# Reading a Minibinder Interface on a UbiC Transcription Regulator-Associated Domain

Target, the UbiC transcription regulator-associated domain-containing protein from Nocardiaceae: MLEAEGLVVRRRSFGTFVADDVQARGAVQFTGYLEDVIYQSDAAETVEYHAETTTEVPADVKSLFGGGPVGVVRRLRMAHGEPRLWLIDYVREDAFAELPEAELRHGSLLSLLDARESAPIVSAHQSIHADVATTDIAEKLDIKTGDPVLYSKRTLYDKDGPLAFVEMYYPGSRFNFEIRLGRAGRNSL

Binder, the 66-residue starting design: NKSFSMEEDELGPGWDYATAVAMLFLSGKISKEEAEEILESLLEAFKDDEGDRRVLQSALEFVRES

Modelled complex:
């Protein structure tokens, strides 16, 4: 771990701590790591894991990767017996073949892809949507159809083009990331 | 439904913070005013990091227009 006490900015992970300048000004304090809260959640555990290579993917994913096989990783992350994140990664086949399989289950796909010496990530696009759960997503997240969800889509690129497409579903009712707004010594919001 | 999109040539901590604030705002966990305050503070903290500033500024504009 290259990180130290929440003041070190980590380049490629969620769970980033605010730089010393922000803390010295007392404006914003984040507790914990964003990666641990948003993508891996506190004490989170991967309780469903499936990885395969397939051509059976959504039309926009098929279009993105040119119609050939892609690596697909599906993960359900839970904390305290409740689903917190349903995560689906679509990875270009050559990059997927390079990934350390033992680390796919519990690790950050973003970190694993960026660690590739041959082709690090060069850019990304992300969109985040306030949406409602479809029946399938509601069942996965143990919520009701129509309940609020946050839906995030991320496309990662390396020098050879689209590298990965990531879908993340968070139940709105169980999204519990804290940001402390204050001057030094003030309470959290 | 509301949505926020962003692009960046280099991923840095500004990306993570913009993502977190956008998610809290879109889920209703923080108000527009709270989101603006956080993003303005982050923009000052990252004033010397052009890529991080660009992403944070994009999130601030999204919040202001919402």
């Amino acid at each position: 771990m290259l990180e130290a006490e929440g003041l070190v900015v980590r380049r490629r992970s969620f769970g980033t701590f605010v730089a010393d300048d922000v803390q010295a000004r007392g404006a914003v304090q984040f507790t914990g790591y964003l990666e641990d809260v948003i993508y891996q959640s506190d004490a989170a555990e991967t309780v469903e894991y499936h990885a395969e290579t397939t051509t059976e993917v959504p039309a926009d994913v098929k279009s993105l990767f040119g119609g050939g096989p892609v690596g697909v990783v599906r993960r359900l992350r839970m904390a305290h017996g409740e689903p917190r994140l349903w995560l689906i990664d679509y990875v270009r086949e050559d990059a997927f073949a390079e990934l350390p399989e033992a680390e796919l289950r519990h690790g950050s796909l973003l970190s694993l892809l960026d660690a590739r010496e041959s082709a690090p990530i060069v850019s990304a696009h992300q969109s985040i949507h306030a949406d409602v759960a479809t029946t399938d997503i509601a069942e996965k997240l143990d919520i009701k159809t129509g309940d609020p969800v946050l839906y995030s889509k991320r496309t990662l690129y390396d020098k050879d083009g689209p590298l990965a497409f990531v879908e993340m579903y968070y139940p709105g009712s169980r999204f519990n990331f804290e940001i402390r707004l204050g001057r030094a010594g003030r309470n959290s919001l | 439904n509301k949505s926020f999109s962003m692009e960046e040539d280099e991923l840095g901590p500004g990306w993570d913070y913009a993502t977190a604030v956008a998610m809290l705002f879109l889920s209703g966990k923080i108000s527009k005013e709270e989101a603006e305050e956080i993003l303005e503070s982050l923009l000052e903290a990252f004033k010397d990091d052009e890529g991080d500033r660009r992403v944070l500024q994009s999130a601030l504009e999204f919040v202001r227009e919402s």

What does the binder meet on this target? Mostly one exposed strand and the greasy ground beside it. The binder's first strand, residues 3 to 8, runs along target residues A124 to A130, and the two backbones hydrogen-bond to each other. The binder's first helix lies over a largely hydrophobic surface: its W15 covers target A124, H125 and Q126, its M23 sits among target I128, L150, Y170 and F175, and its A20 rests against target L34 and F177. At the end of that helix, the binder's K29 reaches the backbone of target G172.

The structures and binding effects discussed here are all computed estimates, and only experiment could confirm them.

Each candidate changes the current template, which is replaced only when a candidate is predicted to bind better.

## D16->Q

Does D16->Q, on the binder's first helix, compromise predicted recognition of the target? No, predicted recognition improves, and Q16 enters the template. In the starting design, D16 only grazes target L34. Q16 packs against target F30 and Y33, and its side chain hydrogen-bonds to the backbone of L34. The pose also shifts, and the binder's M6 now packs on target Q126. A longer, uncharged but still polar side chain probably suits this spot better than a short acidic one.

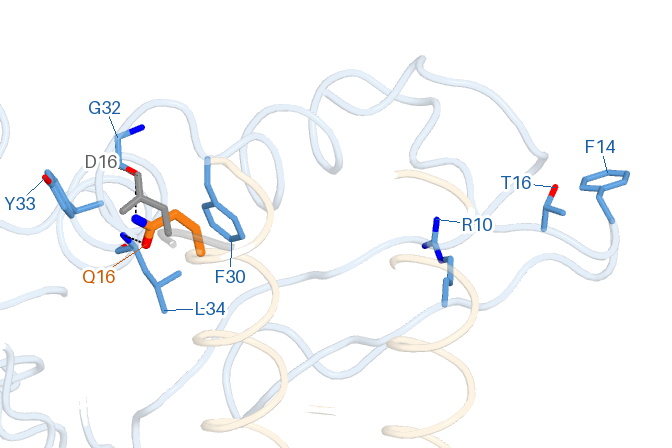
Close-up of D16->Q, with the old side chain in gray, the new one in orange and target residues, including F30, Y33 and L34, in blue. Dashes in these pictures mark polar contacts in a single prediction; the text goes by what most predictions agree on, which may be fewer bonds.

## L26->V

Briefly: L26->V, near the end of the same helix, and predicted binding? The mutation impairs it, so L26 stays. This is a puzzle at first, because V26 touches more of the target: I128 and A130 as before, plus H129 and L150. But the pose moves, and contacts disappear elsewhere, including those of the binder's S5 with target S127 and L24 with target F175. Perhaps the smaller valine fills the space less well; the local contacts alone do not explain the loss.

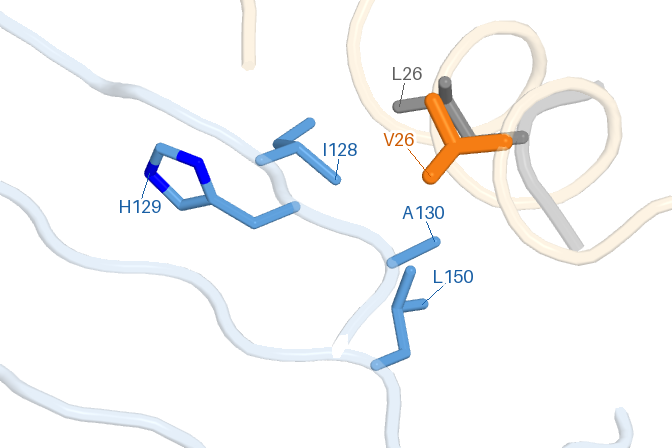
Close-up of L26->V beside target residues I128, H129, A130 and L150.

## F4->L

Suppose F4->L were introduced into the binder's first strand. What would happen to its binding? It would probably weaken greatly, by this prediction, and F4 is kept. In the template, the backbone of F4 pairs with the backbone of target I128. With L4 that pairing is gone, leaving only slight contact with target Q126, S127 and I128. The binder's S5 gains a hydrogen bond to target H125, but K29 loses its bond to the backbone of G172. Leucine is greasy too, so hydrophobicity alone seems not to be enough; the size or aromatic character of phenylalanine may matter.

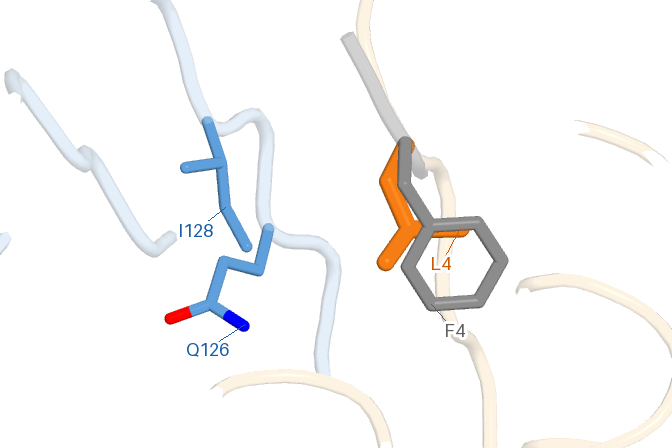
Close-up of F4->L beside target residues Q126 and I128.

## S5->Q

Does S5->Q, one step along the strand, compromise predicted recognition? Yes, recognition is predicted to be compromised, and the template keeps S5. Locally the mutation looks attractive: S5 packs only on target S127, while Q5 packs on both S127 and H125 and hydrogen-bonds to H125. Yet the pose shifts, Q16 loses its bond to the backbone of target L34, and the binder's L11 trades target Y33 for I121. The larger side chain may gain its contacts at the expense of others.

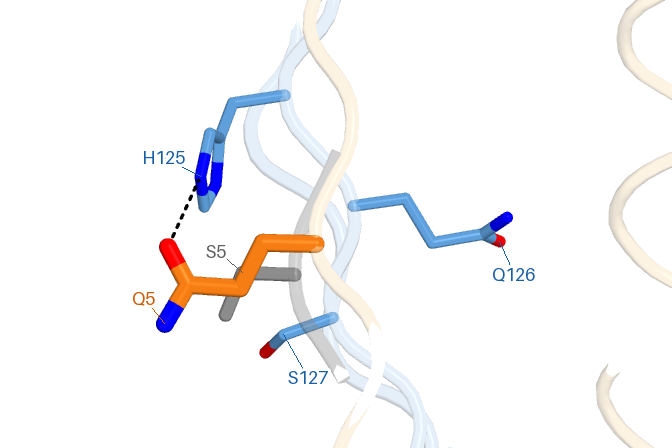
Close-up of S5->Q beside target residues H125, Q126 and S127.

## E7->S

Briefly: E7->S and predicted binding? The mutation improves it, and S7 joins Q16 in the template. E7 has only light contact with target A124 and H125, whereas S7 hydrogen-bonds to H125. The binder's neighboring M6 gives up its packing on target Q126, a loss that evidently does not outweigh the benefit in the prediction. A small, neutral, polar side chain seems to fit here better than a longer charged one.

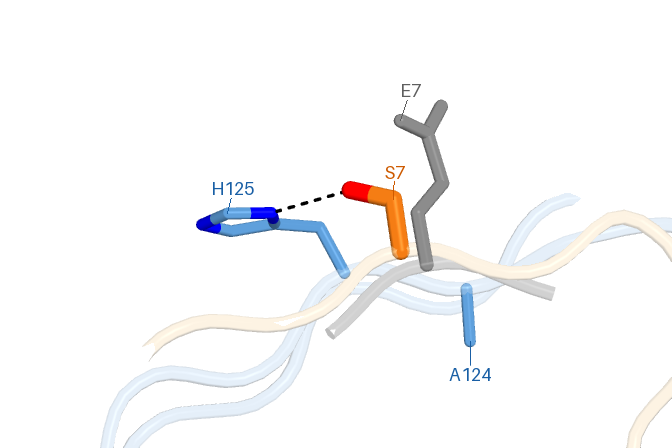
Close-up of E7->S beside target residues A124 and H125.

## E8->S

Suppose E8->S were introduced into the binder. What would happen to its binding? It would likely improve, according to the prediction, so S8 is carried forward alongside Q16 and S7. What changes at the interface? Nothing that the contacts reveal: before and after, residue 8 pairs backbone to backbone with target A124. The mutation does remove a negative charge and shorten the side chain, and either could help, but the contacts cannot tell us which.

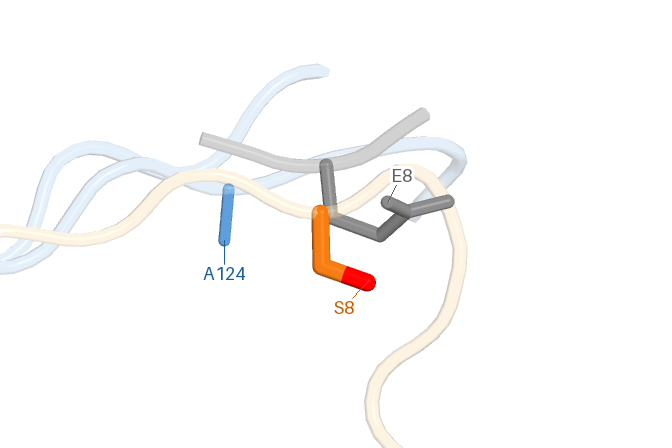
Close-up of E8->S beside target residue A124.

## D48->E

Does D48->E, in a binder loop, compromise predicted recognition? No, recognition is predicted to be essentially unaffected, and the template stays as it is. Neither D48 nor E48 has a lasting contact with the target. The mutation also keeps the negative charge and adds only a little length, so a neutral result is what we might expect.

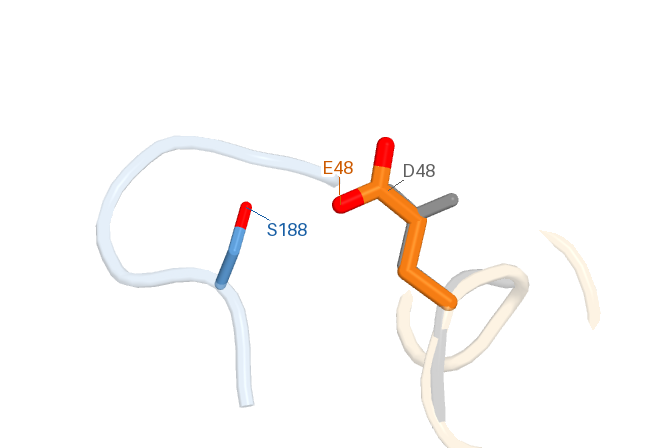
Close-up of D48->E, the old binder laid onto the new pose, with target residue S188 drawn.

## D9->E

Briefly: D9->E, in the loop after the first strand, and predicted binding? No real effect, and D9 remains. Both side chains just brush target V122 and S123. The charge is again the same, and the slightly longer acid finds no new partner, which probably accounts for the flat result.

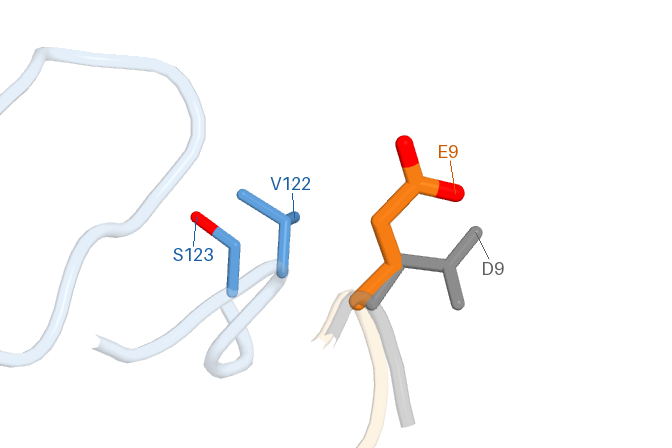
Close-up of D9->E beside target residues V122 and S123.

## K29->F

Suppose K29->F were introduced at the end of the first helix. What would happen to its binding? It would probably weaken, on this prediction, and K29 stays. The lysine side chain hydrogen-bonds to the backbone of target G172. F29 packs on target F175 instead, and the pose shifts. The aromatic contact is reasonable in itself, but a phenylalanine side chain cannot replace the lost hydrogen bond, which may be the cost we are seeing.

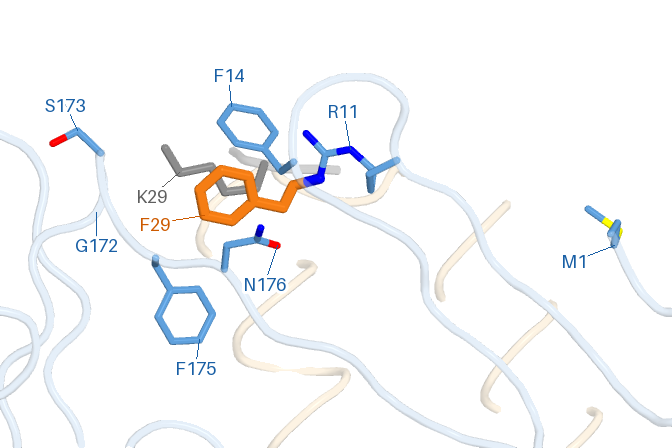
Close-up of K29->F beside target residues including G172, S173, F175 and N176.

## L26->Y

Does L26->Y compromise predicted recognition? Yes, and severely in the prediction, so L26 is retained. The leucine packs on target I128 and A130; the tyrosine makes only light contact with A130 and L150. Gains elsewhere, where the binder's F4 packs on target I128 and its E34 forms a salt bridge with target R11, do not rescue the candidate. A bulkier side chain carrying a polar hydroxyl is probably a poor match for this hydrophobic patch.

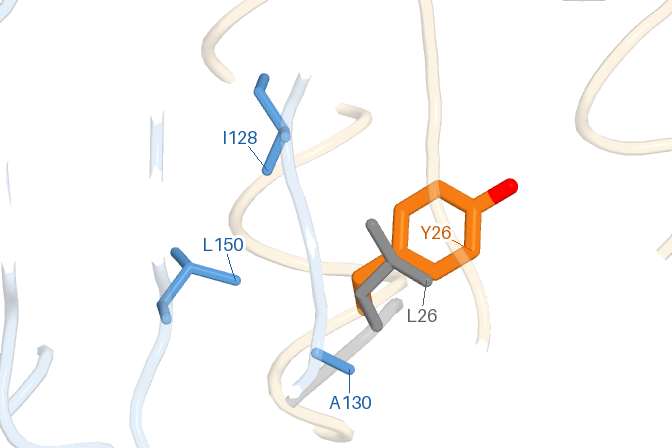
Close-up of L26->Y beside target residues I128, A130 and L150.

## F4->D

Briefly: F4->D and predicted binding? The mutation impairs it badly, and F4 stays. The model offers no trustworthy placement for this candidate, so we cannot say which contacts D4 would make. What we do know is that a large aromatic side chain has been exchanged for a small, negatively charged one, and that the template's F4 sits in the strand that pairs with target I128. The change in character is a plausible cause, though not one the contacts can confirm.

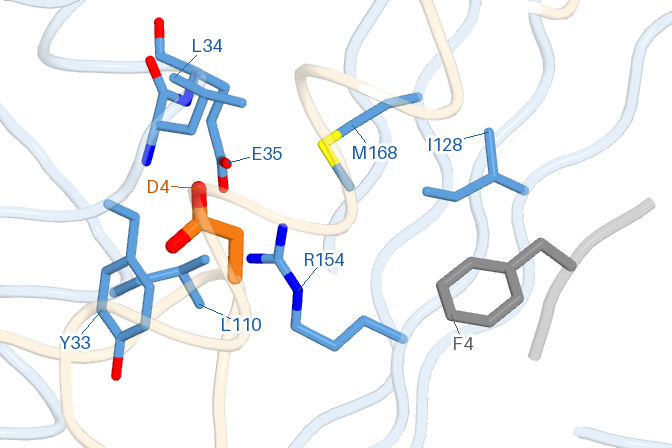
Close-up of F4->D, the variant laid onto the earlier design's pose, with target residues including L34, I128 and R154 drawn.

## A20->F

Suppose A20->F were introduced in the middle of the first helix. What would happen to its binding? It would probably weaken, the prediction says, and the alanine is kept. Both A20 and F20 pack on target L34, F177 and I179, so the list of contacts does not explain the result. One possibility is crowding: phenylalanine is much larger, and a small residue may be what lets the helix sit close here.

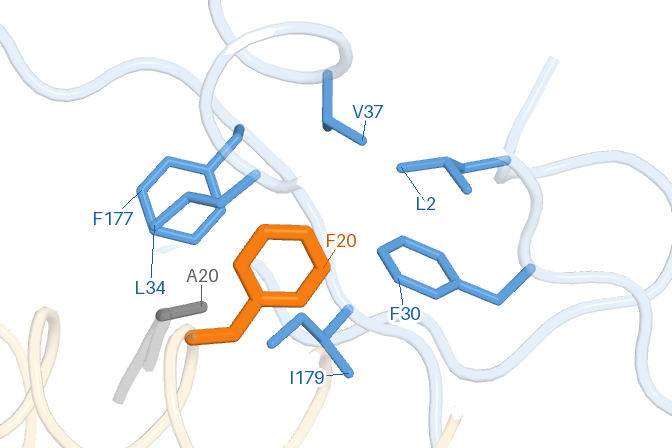
Close-up of A20->F beside target residues including L34, F177 and I179.

## W15->R

Does W15->R compromise predicted recognition? Yes, by a wide margin in the prediction, and W15 remains. The tryptophan packs across target A124, H125 and Q126. R15 loses all of that and lies near target R154, a residue of like charge. The pose shifts, and the binder's T19 exchanges its hydrogen bond with target Q126 for packing on I128. Lost aromatic surface and charge repulsion probably both contribute.

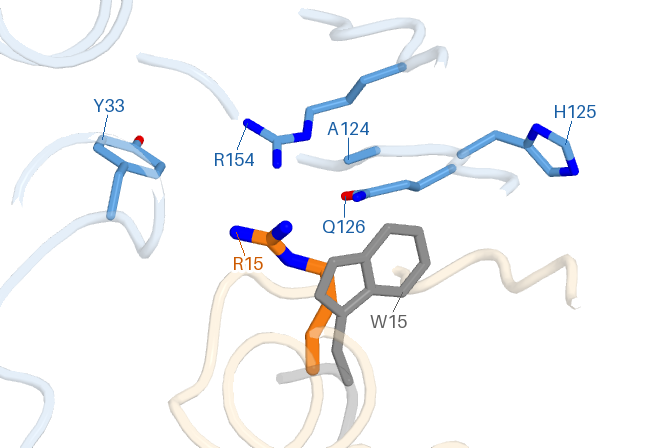
Close-up of W15->R beside target residues Y33, A124, H125, Q126 and R154.

## M6->R

Briefly: M6->R, back on the first strand, and predicted binding? It is impaired heavily, so M6 is kept. The backbone of M6 makes two links, one to target H125 and one to the backbone of Q126. With R6 only the Q126 link survives. Swapping a hydrophobic side chain for a charged one may disturb the strand, but one lost hydrogen bond may not account for so large a drop.

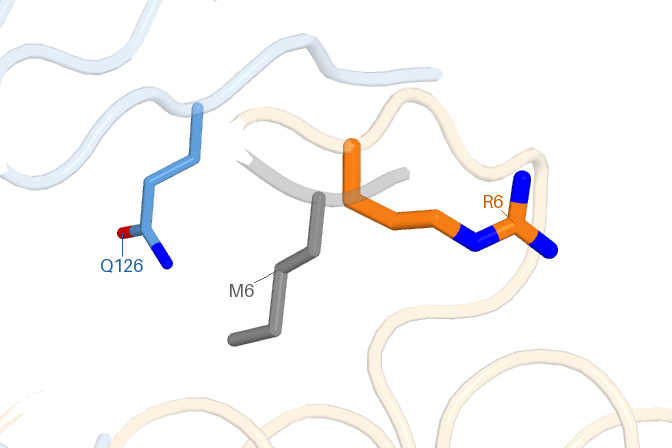
Close-up of M6->R beside target residue Q126.

## K29->D

Suppose K29->D were introduced into the binder. What would happen to its binding? It would probably weaken, as predicted, and K29 stays again. D29 loses the bond to the backbone of target G172 and only skims F175 and N176. The pose shifts, and the binder's L11 comes away from target Y33. Aspartate is shorter than lysine and oppositely charged, so it probably cannot do the same job.

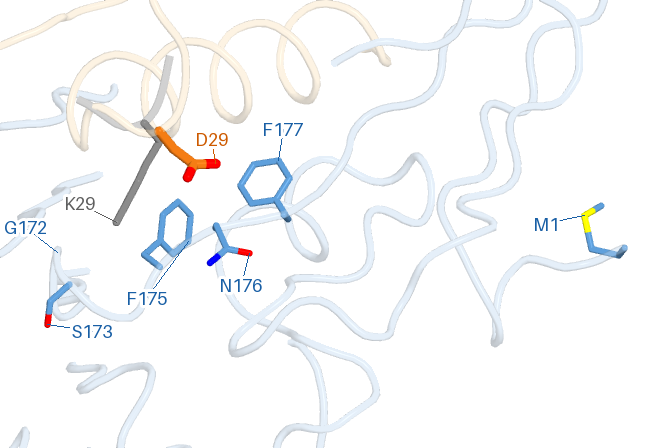
Close-up of K29->D beside target residues including G172, S173, F175 and N176.

## L26->K

Does L26->K compromise predicted recognition? Yes, strongly in the prediction, and the template keeps L26. Leucine's packing on target I128 and A130 fades to slight contact with those two and L150. The pose shifts, and the binder's K2 loses its backbone pairing with target A130. A positive charge is probably unwelcome on this greasy patch.

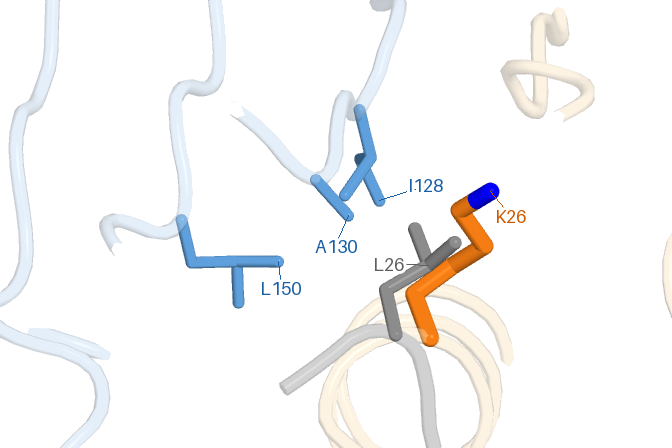
Close-up of L26->K beside target residues I128, A130 and L150.

## The design that remains

Which design stands at the end? The one carrying D16->Q + E7->S + E8->S, predicted to bind far better than the starting design.

Final design: NKSFSMSSDELGPGWQYATAVAMLFLSGKISKEEAEEILESLLEAFKDDEGDRRVLQSALEFVRES

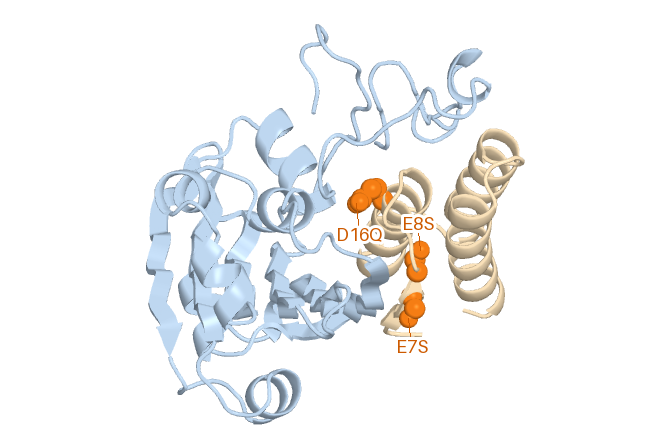
The whole final complex, with the target in pale blue, the binder in pale orange and the side chains that differ from the start shown as orange spheres.

## What does this target want from a binder?

First, the predictions favor a binder strand paired with the target's A124 to A130 stretch. Position 4 wants phenylalanine: both leucine and aspartate are predicted to be far worse. Position 6 favors methionine over arginine, and position 5 favors a small serine over glutamine, even though glutamine adds local contacts. At positions 7 and 8, serine is predicted to beat glutamate, with a new hydrogen bond to target H125 at position 7 but no visible contact change at position 8.

Second, they favor a helix whose side chains match a mostly hydrophobic surface. W15 supplies a broad aromatic face, and arginine there is heavily penalized. L26 is preferred to valine, tyrosine and lysine, so both size and polarity seem to matter. A20 appears to benefit from being small. Q16, at the helix's edge, offers polar reach to the backbone of target L34.

Third, they favor lysine at position 29, where phenylalanine and aspartate both lose the bond to the backbone of target G172. Positions 9 and 48 tolerate a swap between the two acids, which tells us little about other residues.

What should be avoided? Charge on the greasy patches, extra bulk where the helix sits close, and trust in a new local contact before checking what the rest of the interface has given up.